# Nanobody variants against a putative endonuclease

The target is a putative endonuclease from Bacteroidota, possibly a single domain of it.

Target sequence: MKHFVYILYSELHDKYYKGYSTAPYKRLEQHNTGESRYTRTFLPWIIVYLELLPDKTSALKREKSLKKYAKNQIKALMLSPKKNLN

Starting nanobody, numbered sequentially along the chain: QVQLQESGGGLVQAGGSLRLSCAASGFTFSRYHMGWYRQAPGKEREFVAAIVPKGVAFYADSVKGRFTISRDNAKNTVYLQMNSLKPEDTAVYYCAALRVDEDDVGSYWGQGTQVTVSS

Predicted starting complex, target first:
């Protein structure tokens, strides 16, 4: 089972949202159909960052850390180097 | 085999313009976030610009209003139009791609192209 942290961006509202999921694109669809109270306020969303973590505990710790990032720090992450999984 | 090849770098006077190109092959270009980083001598690599598959663009504060990122999915190419260049823009510019597929998450980098802005 894969464990992802992700960051969403709402261009219309200039908002970022950070989350955890085992299926981030399915979770993105749930957000964009209004299933979550907070994120439905700022539709539509796109994924701008995706990071694979080895387990749920690591992913939740990373999510908590990312929630403290300012907008400029998020932009710096968007194409950050990661392990290639060819 | 994934390849990213930058071109368009060179020497230019302050106030001038350059257009960088990055040709991509070996992957499904339309599914990738594309962008540019740069690295000046003795400094860490810094974010310049990114563009997602849907065409939304992001810029570092230091280049906003002067640089424009664009992508041509038919040609598998991302561009960086750099206007009003300053000596502090001098760096090696790297094209980068981030895979957005849940089955395979990774990033790829080009070899870089030198941009030198003389005062």
């Amino acid at each position: 089972m894969k464990h992802f942290v992700y960051i969403l961006y709402s261009e219309l509202h200039d908002k970022y949202y950070k989350g955890y999921s085992t299926a981030p694109y399915k979770r993105l669809e749930q957000h964009n159909t209004g299933e979550s109270r907070y994120t439905r306020t700022f539709l539509p969303w796109i994924i701008v960052y995706l990071e694979l973590l080895p387990d749920k505990t690591s992913a939740l710790k990373r999510e908590k850390s990312l929630k403290k990032y300012a907008k400029n720090q998020i932009k710096a992450l968007m194409l950050s180097p990661k392990k290639n999984l060819n | 085999q994934v390849q990213l090849q930058e071109s368009g770098g060179g020497l230019v006077q302050a106030g001038g313009s350059l257009r960088l190109s990055c040709a991509a092959s070996g992957f499904t270009f339309s599914r990738y976030h594309m962008g540019w980083y740069r690295q000046a001598p003795g400094k860490e690599r810094e974010f310049v610009a990114a563009i997602v598959p849907k065409g939304v663009a992001f810029y570092a504060d230091s280049v906003k209003g002067r640089f424009t990122i664009s992508r041509d999915n038919a040609k598998n190419t991302v561009y960086l139009q750099m206007n009003s260049l300053k000596p502090e823009d001098t760096a090696v510019y790297y094209c980068a791609a981030l895979r957005v597929d849940e089955d395979d998450v990774g990033s790829y980098w080009g070899q870089g192209t030198q941009v030198t802005v003389s005062s």

Every structure here, and every gain, loss or tie in binding, is computed rather than measured.

## 1. Candidate K54->V

Summary for K54->V: a predicted setback. In the baseline, which is the starting nanobody, K54 of CDR2 only grazes target I46. The valine variant cannot be placed reliably on the target, so contacts do not explain the loss. A short, branched, nonpolar side chain may suit this loop less well than a long polar one. K54 stays.

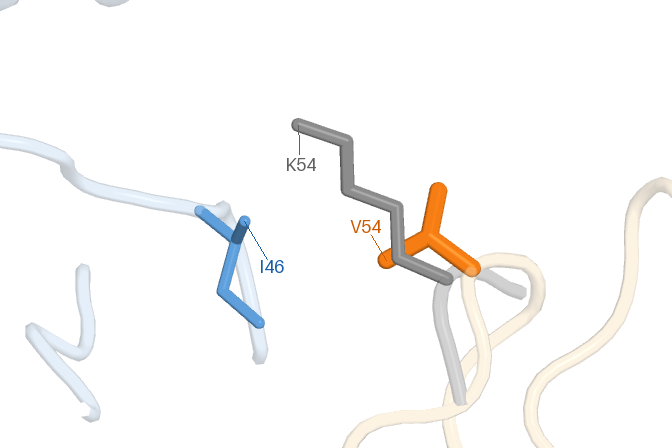
K54->V beside target I46, with the old side chain in gray, the new one in orange and the target in blue. Only one of the repeated predictions is pictured each time, with dashes for its possible hydrogen bonds; the text goes by what most predictions agree on, which may be fewer bonds.

## 2. Candidate H33->N

It seems from the prediction that the H33->N variant binds the target far more strongly than the baseline. H33, in CDR1, hydrogen-bonds to the backbone of target I47 and rests against target V48. Asparagine instead bonds to the target backbone at V48 and M78. Its compact amide can both donate and accept hydrogen bonds, and probably has the reach to bridge this strand and helix.

Nearby, binder F47 gains contact with target L79, binder V52 with target V48, and binder K54 with target I46. Binder K64 also no longer sits near the like charge of target K75. H33->N enters the baseline.

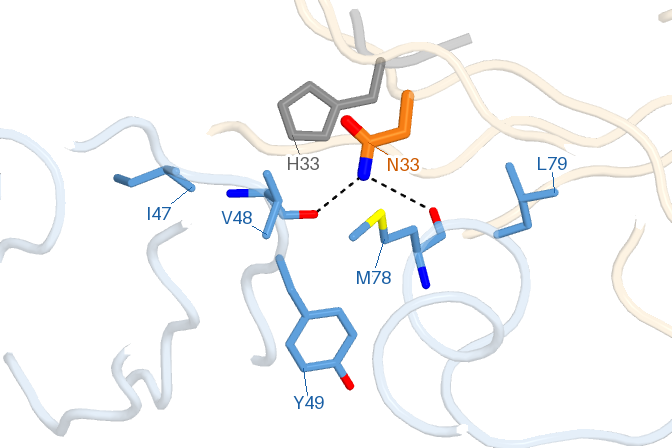
H33->N with target I47, V48, Y49, M78 and L79.

## 3. Candidate V100->W

As a variant of the baseline, V100->W is predicted to be a far weaker binder. V100, in CDR3, hydrogen-bonds through its backbone to target Y25. Tryptophan could in principle make the same bond, but no dependable complex emerges. Its large indole may keep the loop from settling against the target. V100 is retained.

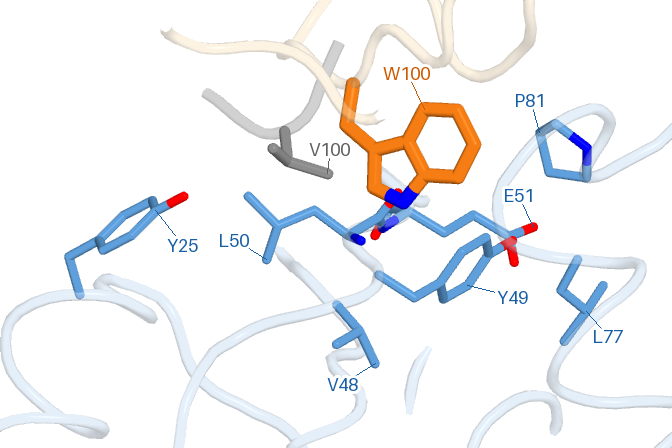
V100->W laid onto the baseline pose, with target residues including Y25, Y49, L50 and E51.

## 4. Candidate V56->H

Summary for V56->H: a computed step backward. V56, in CDR2, lies against target Y9, E11 and I46. Histidine still touches Y9 and E11 and adds a hydrogen bond to E11, but it loses I46. The new bond, which must compete with water, apparently does not repay the lost nonpolar contact. The baseline keeps V56.

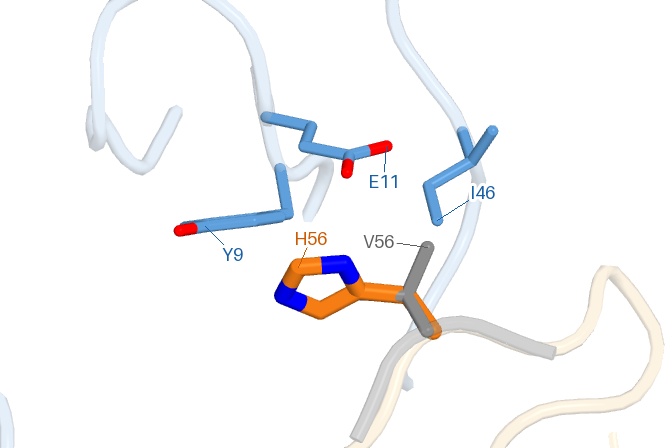
V56->H with target Y9, E11 and I46.

## 5. Candidate N33->Q

The N33->Q variant appears, as modelled, to bind far less strongly than the baseline. N33 of CDR1 bonds to the backbone of target V48 and M78, whereas the glutamine variant has no clear binding position. Glutamine carries the same amide on a chain one methylene longer, which suggests that the placement of the group matters as much as its chemistry. N33 stays.

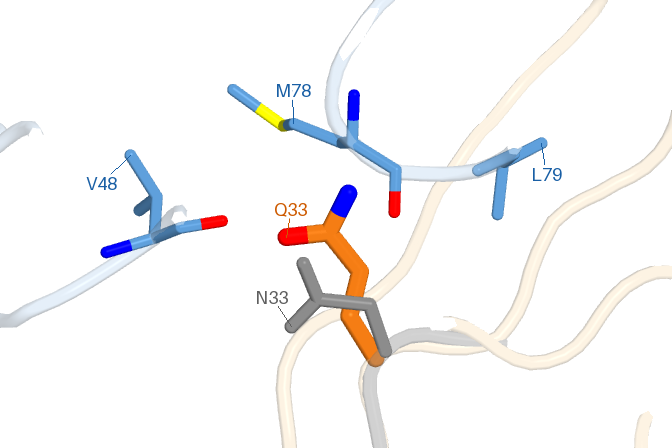
N33->Q superimposed on the baseline pose, near target V48, M78 and L79.

## 6. Candidate N33->M, F58->M, E102->Y

With N33->M, F58->M and E102->Y together, the nanobody is expected to be a far weaker binder than the baseline. Each CDR has an interface residue replaced. Binder N33 bonds to the backbone of target V48 and M78, and binder F58 nestles among target Y9, Y16, V48, K75 and M78. Binder E102 lies along target A23, P24 and Y25, bonds to the Y25 backbone, and uses its own backbone to bond to target K2.

The variant's complex is too uncertain to show new contacts, and this candidate cannot divide the loss among its substitutions. None is carried forward.

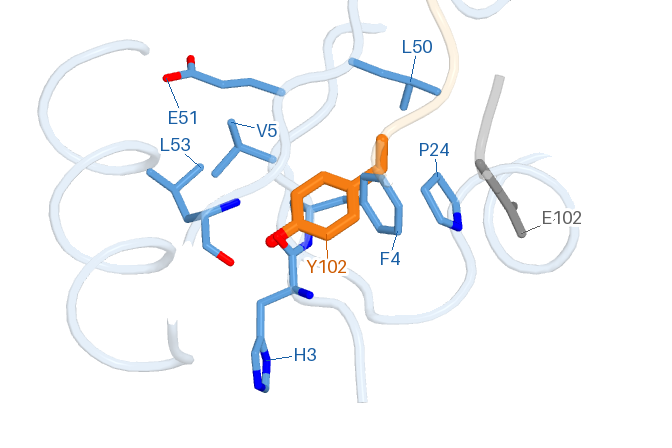
E102->Y laid onto the baseline pose, with target residues including H3, F4, P24 and L50.

## 7. Candidate V105->I

Summary for V105->I: a neutral change in predicted binding. V105, in CDR3, only brushes target F4, L50 and L52. The slightly larger isoleucine makes firmer contact with L52, while binder D103 loses a backbone hydrogen bond to target K2. These changes may offset each other, or both may matter little. The baseline keeps V105.

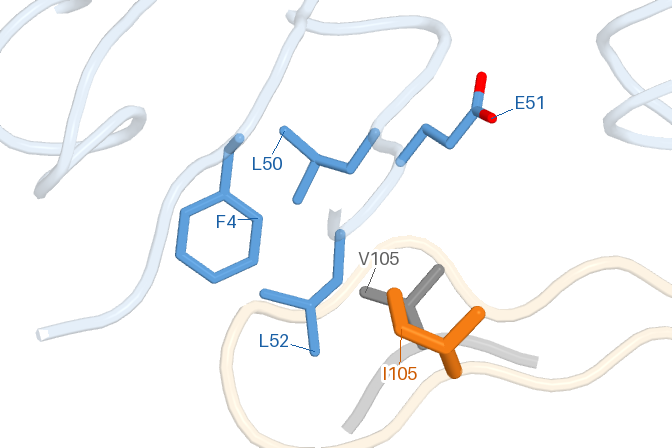
V105->I with target F4, L50, E51 and L52.

## 8. Candidate V52->R

The computation suggests that the V52->R variant binds far less strongly than the baseline. V52, in CDR2, makes a nonpolar contact with target V48, and with arginine the nanobody finds no convincing fit. A long, charged side chain is probably hard to accommodate and to keep solvated against this hydrophobic stretch of strand. V52 stays.

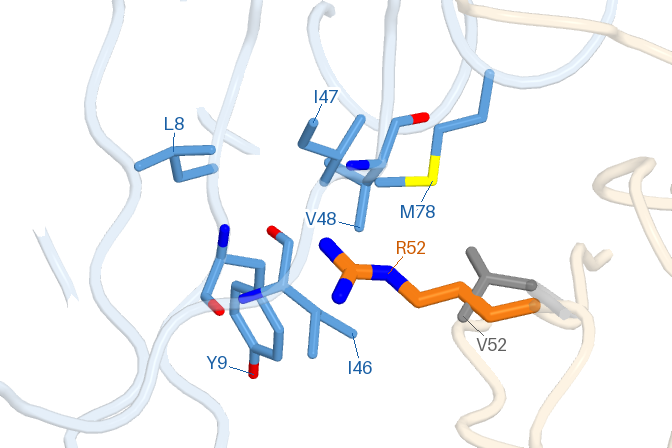
V52->R overlaid on the baseline pose, with target residues including Y9, I46, V48 and M78.

## 9. Candidate N33->M

As a lone substitution in the baseline, N33->M gives a far weaker predicted binder. Methionine has no amide to reproduce the bonds from CDR1 to the backbone of target V48 and M78, and the variant's position on the target is unresolved. This substitution could by itself account for the loss in candidate 6, although that does not show F58->M or E102->Y to be harmless. N33 is retained.

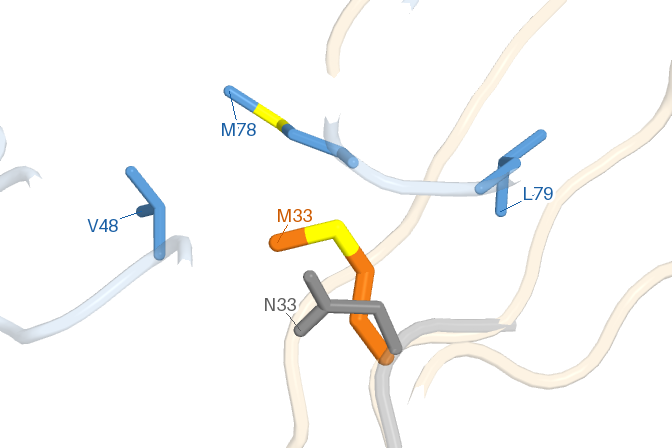
N33->M laid onto the baseline pose, near target V48, M78 and L79.

## 10. Candidate N33->G

Summary for N33->G: a large predicted setback. Glycine removes the side chain that links CDR1 to target V48 and M78, and no trustworthy complex results. Crowding cannot be the cause here, so asparagine probably contributes through its hydrogen bonds as well as its small size. Added loop flexibility may also play a part. The baseline is unchanged.

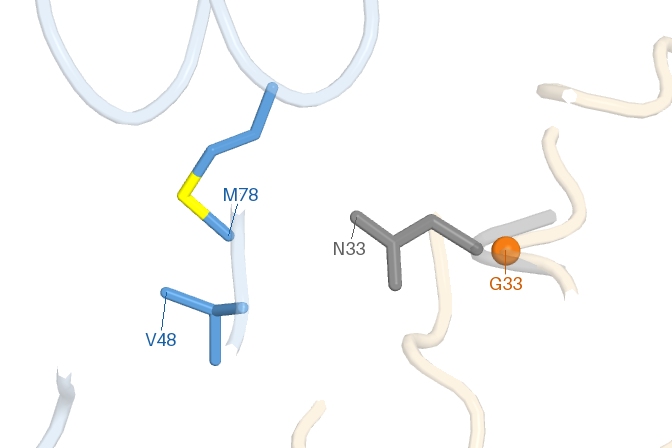
N33->G with target V48 and M78.

## 11. Candidate G35->R

It seems that the G35->R variant has far lower computed affinity than the baseline. G35, at the end of CDR1, makes only glancing contact with target L79, a helix residue that binder F47 and L98 also touch. The arginine variant yields no reliable arrangement to inspect. Glycine plausibly leaves room for the target leucine, and arginine would fill that room with bulk and charge. G35 stays.

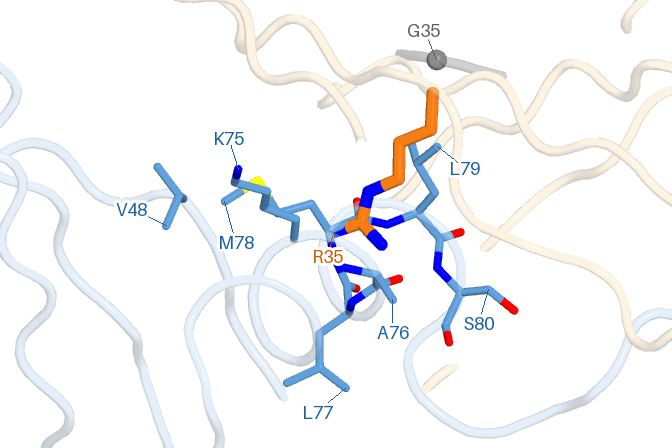
G35->R superimposed on the baseline pose, with target V48 and K75 through S80.

## 12. Candidate L98->K

As a variant of the baseline, L98->K is predicted to be a stronger binder. L98, in CDR3, contacts target Y49, M78, L79 and P81. Lysine keeps Y49, M78 and L79, touches S80 in place of P81, and adds a hydrogen bond to the backbone of target L50.

Its methylene chain seems to stand in for leucine while its amino group reaches a polar partner that leucine cannot use. The gain comes even though binder D103 loses its backbone bond to target K2. L98->K joins H33->N in the baseline.

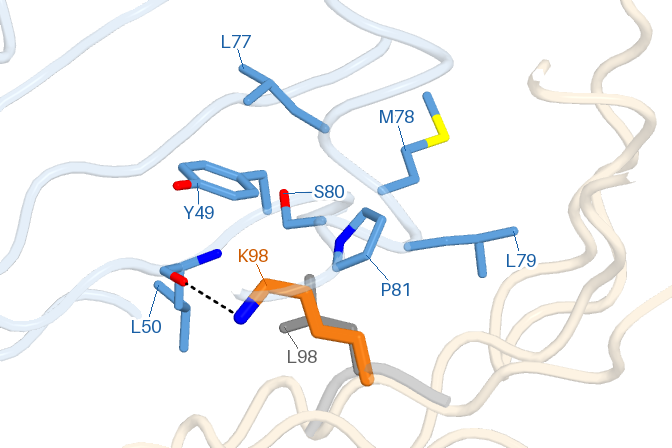
L98->K with target Y49, L50 and L77 through P81.

## 13. Candidate V52->L, D101->I, V105->Q

Summary for V52->L, D101->I and V105->Q together: a large computed setback. In CDR2, L52 touches target V48 as valine does. In CDR3, I101 settles against target L50, where aspartate only skims target Y25 and L50. Binder Q105 gives up valine's contact with target L50 and just reaches target K83.

Elsewhere, binder E102 gains contact with target Y49 and E51 and a backbone-to-backbone bond with target L50. However, target V48 loses both its hydrogen bond with binder N33 and its contact with binder F58, and binder F47 parts from target A76. CDR3 may be rearranging at the expense of the central contacts, but no single substitution can be blamed. None is kept.

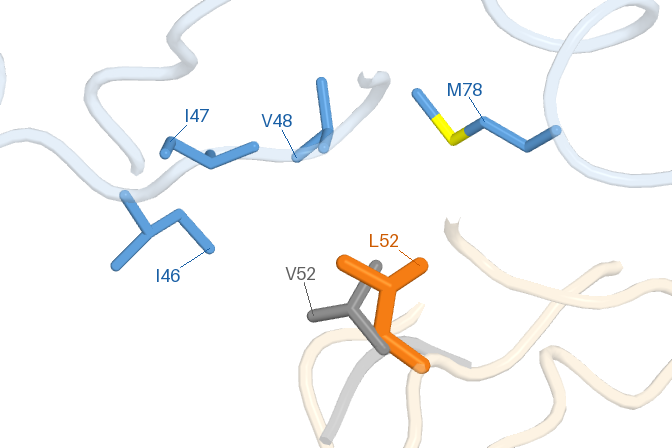
V52->L with target I46, I47, V48 and M78.

## 14. Candidate F58->W

The F58->W variant appears in the prediction to bind far less strongly than the baseline. F58, in CDR2, sits among target Y9, Y16, V48, K75 and M78. Tryptophan keeps the same neighbors, but hydrogen-bonds to Y16 instead of resting against it. So modest a change in contacts does not explain so large a loss, though the bigger ring may fit with some strain. F58 stays.

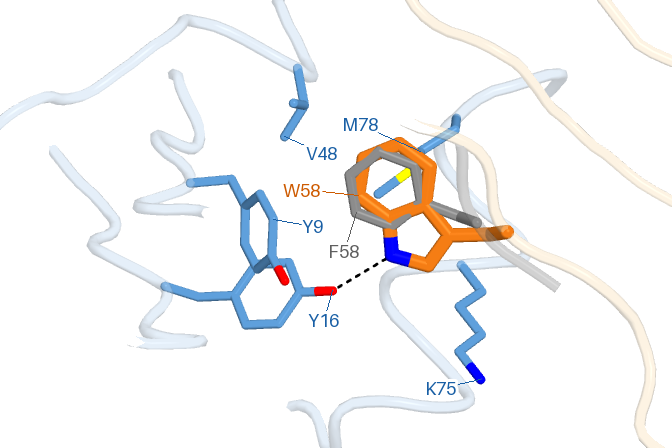
F58->W with target Y9, Y16, V48, K75 and M78.

## 15. Candidate N33->R

Relative to the baseline, N33->R is modelled as a far weaker binder. The short CDR1 amide that bonds to the backbone of target V48 and M78 gives way to a long, charged side chain, and no well-defined complex is obtained. Arginine is a capable hydrogen-bond donor, but like glutamine it probably overshoots these partners. N33 is retained.

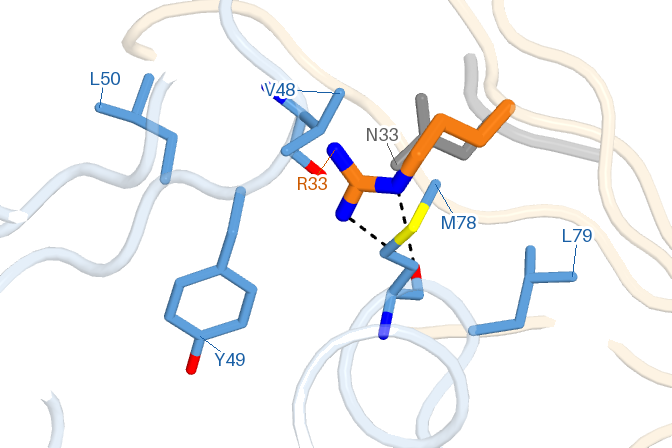
N33->R with target V48, Y49, L50, M78 and L79.

## 16. Candidate K54->Q, R99->G, D101->T

Summary for K54->Q, R99->G and D101->T together: a predicted improvement. In CDR2, Q54 keeps lysine's contact with target I46. In CDR3, R99 has no consistent target partner, and glycine there lightly touches target L50. T101, like the aspartate it replaces, only skims target Y25 and L50.

The clearer changes lie elsewhere: binder K98 gains contact with target P81 as binder W109 loses it, and binder V100 meets target Y49. CDR3 may be seating more closely, but the substitutions are not tested separately, so the credit belongs to the set. All three enter the baseline.

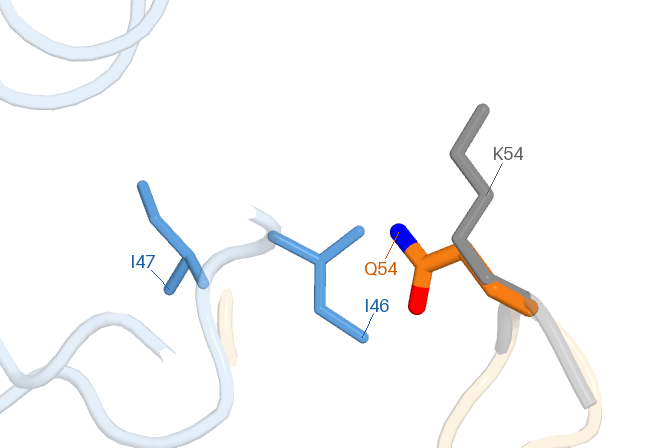
K54->Q with target I46 and I47.

## The best design and what the target favors

Candidate 16 is the best design overall, carrying H33->N, K54->Q, L98->K, R99->G and D101->T. It is predicted to bind far more strongly than the starting nanobody, and its interface is modelled with confidence.

Final sequence: QVQLQESGGGLVQAGGSLRLSCAASGFTFSRYNMGWYRQAPGKEREFVAAIVPQGVAFYADSVKGRFTISRDNAKNTVYLQMNSLKPEDTAVYYCAAKGVTEDDVGSYWGQGTQVTVSS

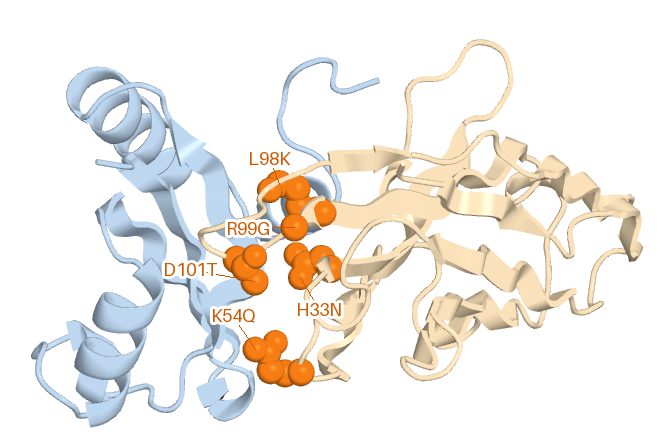
The whole final complex, with the target in pale blue, the binder in pale orange and the side chains that differ from the start as orange spheres.

The predictions favor a binder that covers the nonpolar surface formed by the target's I46 to L50 strand and its helix around M78 and L79, while hydrogen-bonding to the backbone there. The clearest preference is for asparagine at binder position 33, where histidine, glutamine, methionine, glycine and arginine all fare far worse. At position 98, lysine is favored over leucine, probably because it combines packing with a bond to the target L50 backbone.

Around these, the predictions favor phenylalanine at binder position 58, compact nonpolar valines at 52, 56 and 100, and glycine at 35. A long polar side chain seems to suit position 54. Binder F47, A50 and A96 surround target L79, and binder E102 holds the edge at target K2, F4 and A23 to Y25, although none of these is varied alone. Position 105 accepts valine or isoleucine.

The changes to avoid, by these predictions, are arginine at binder positions 35 and 52, tryptophan at 58 and 100, and trading an existing nonpolar contact for a hydrogen bond at 56 or 58.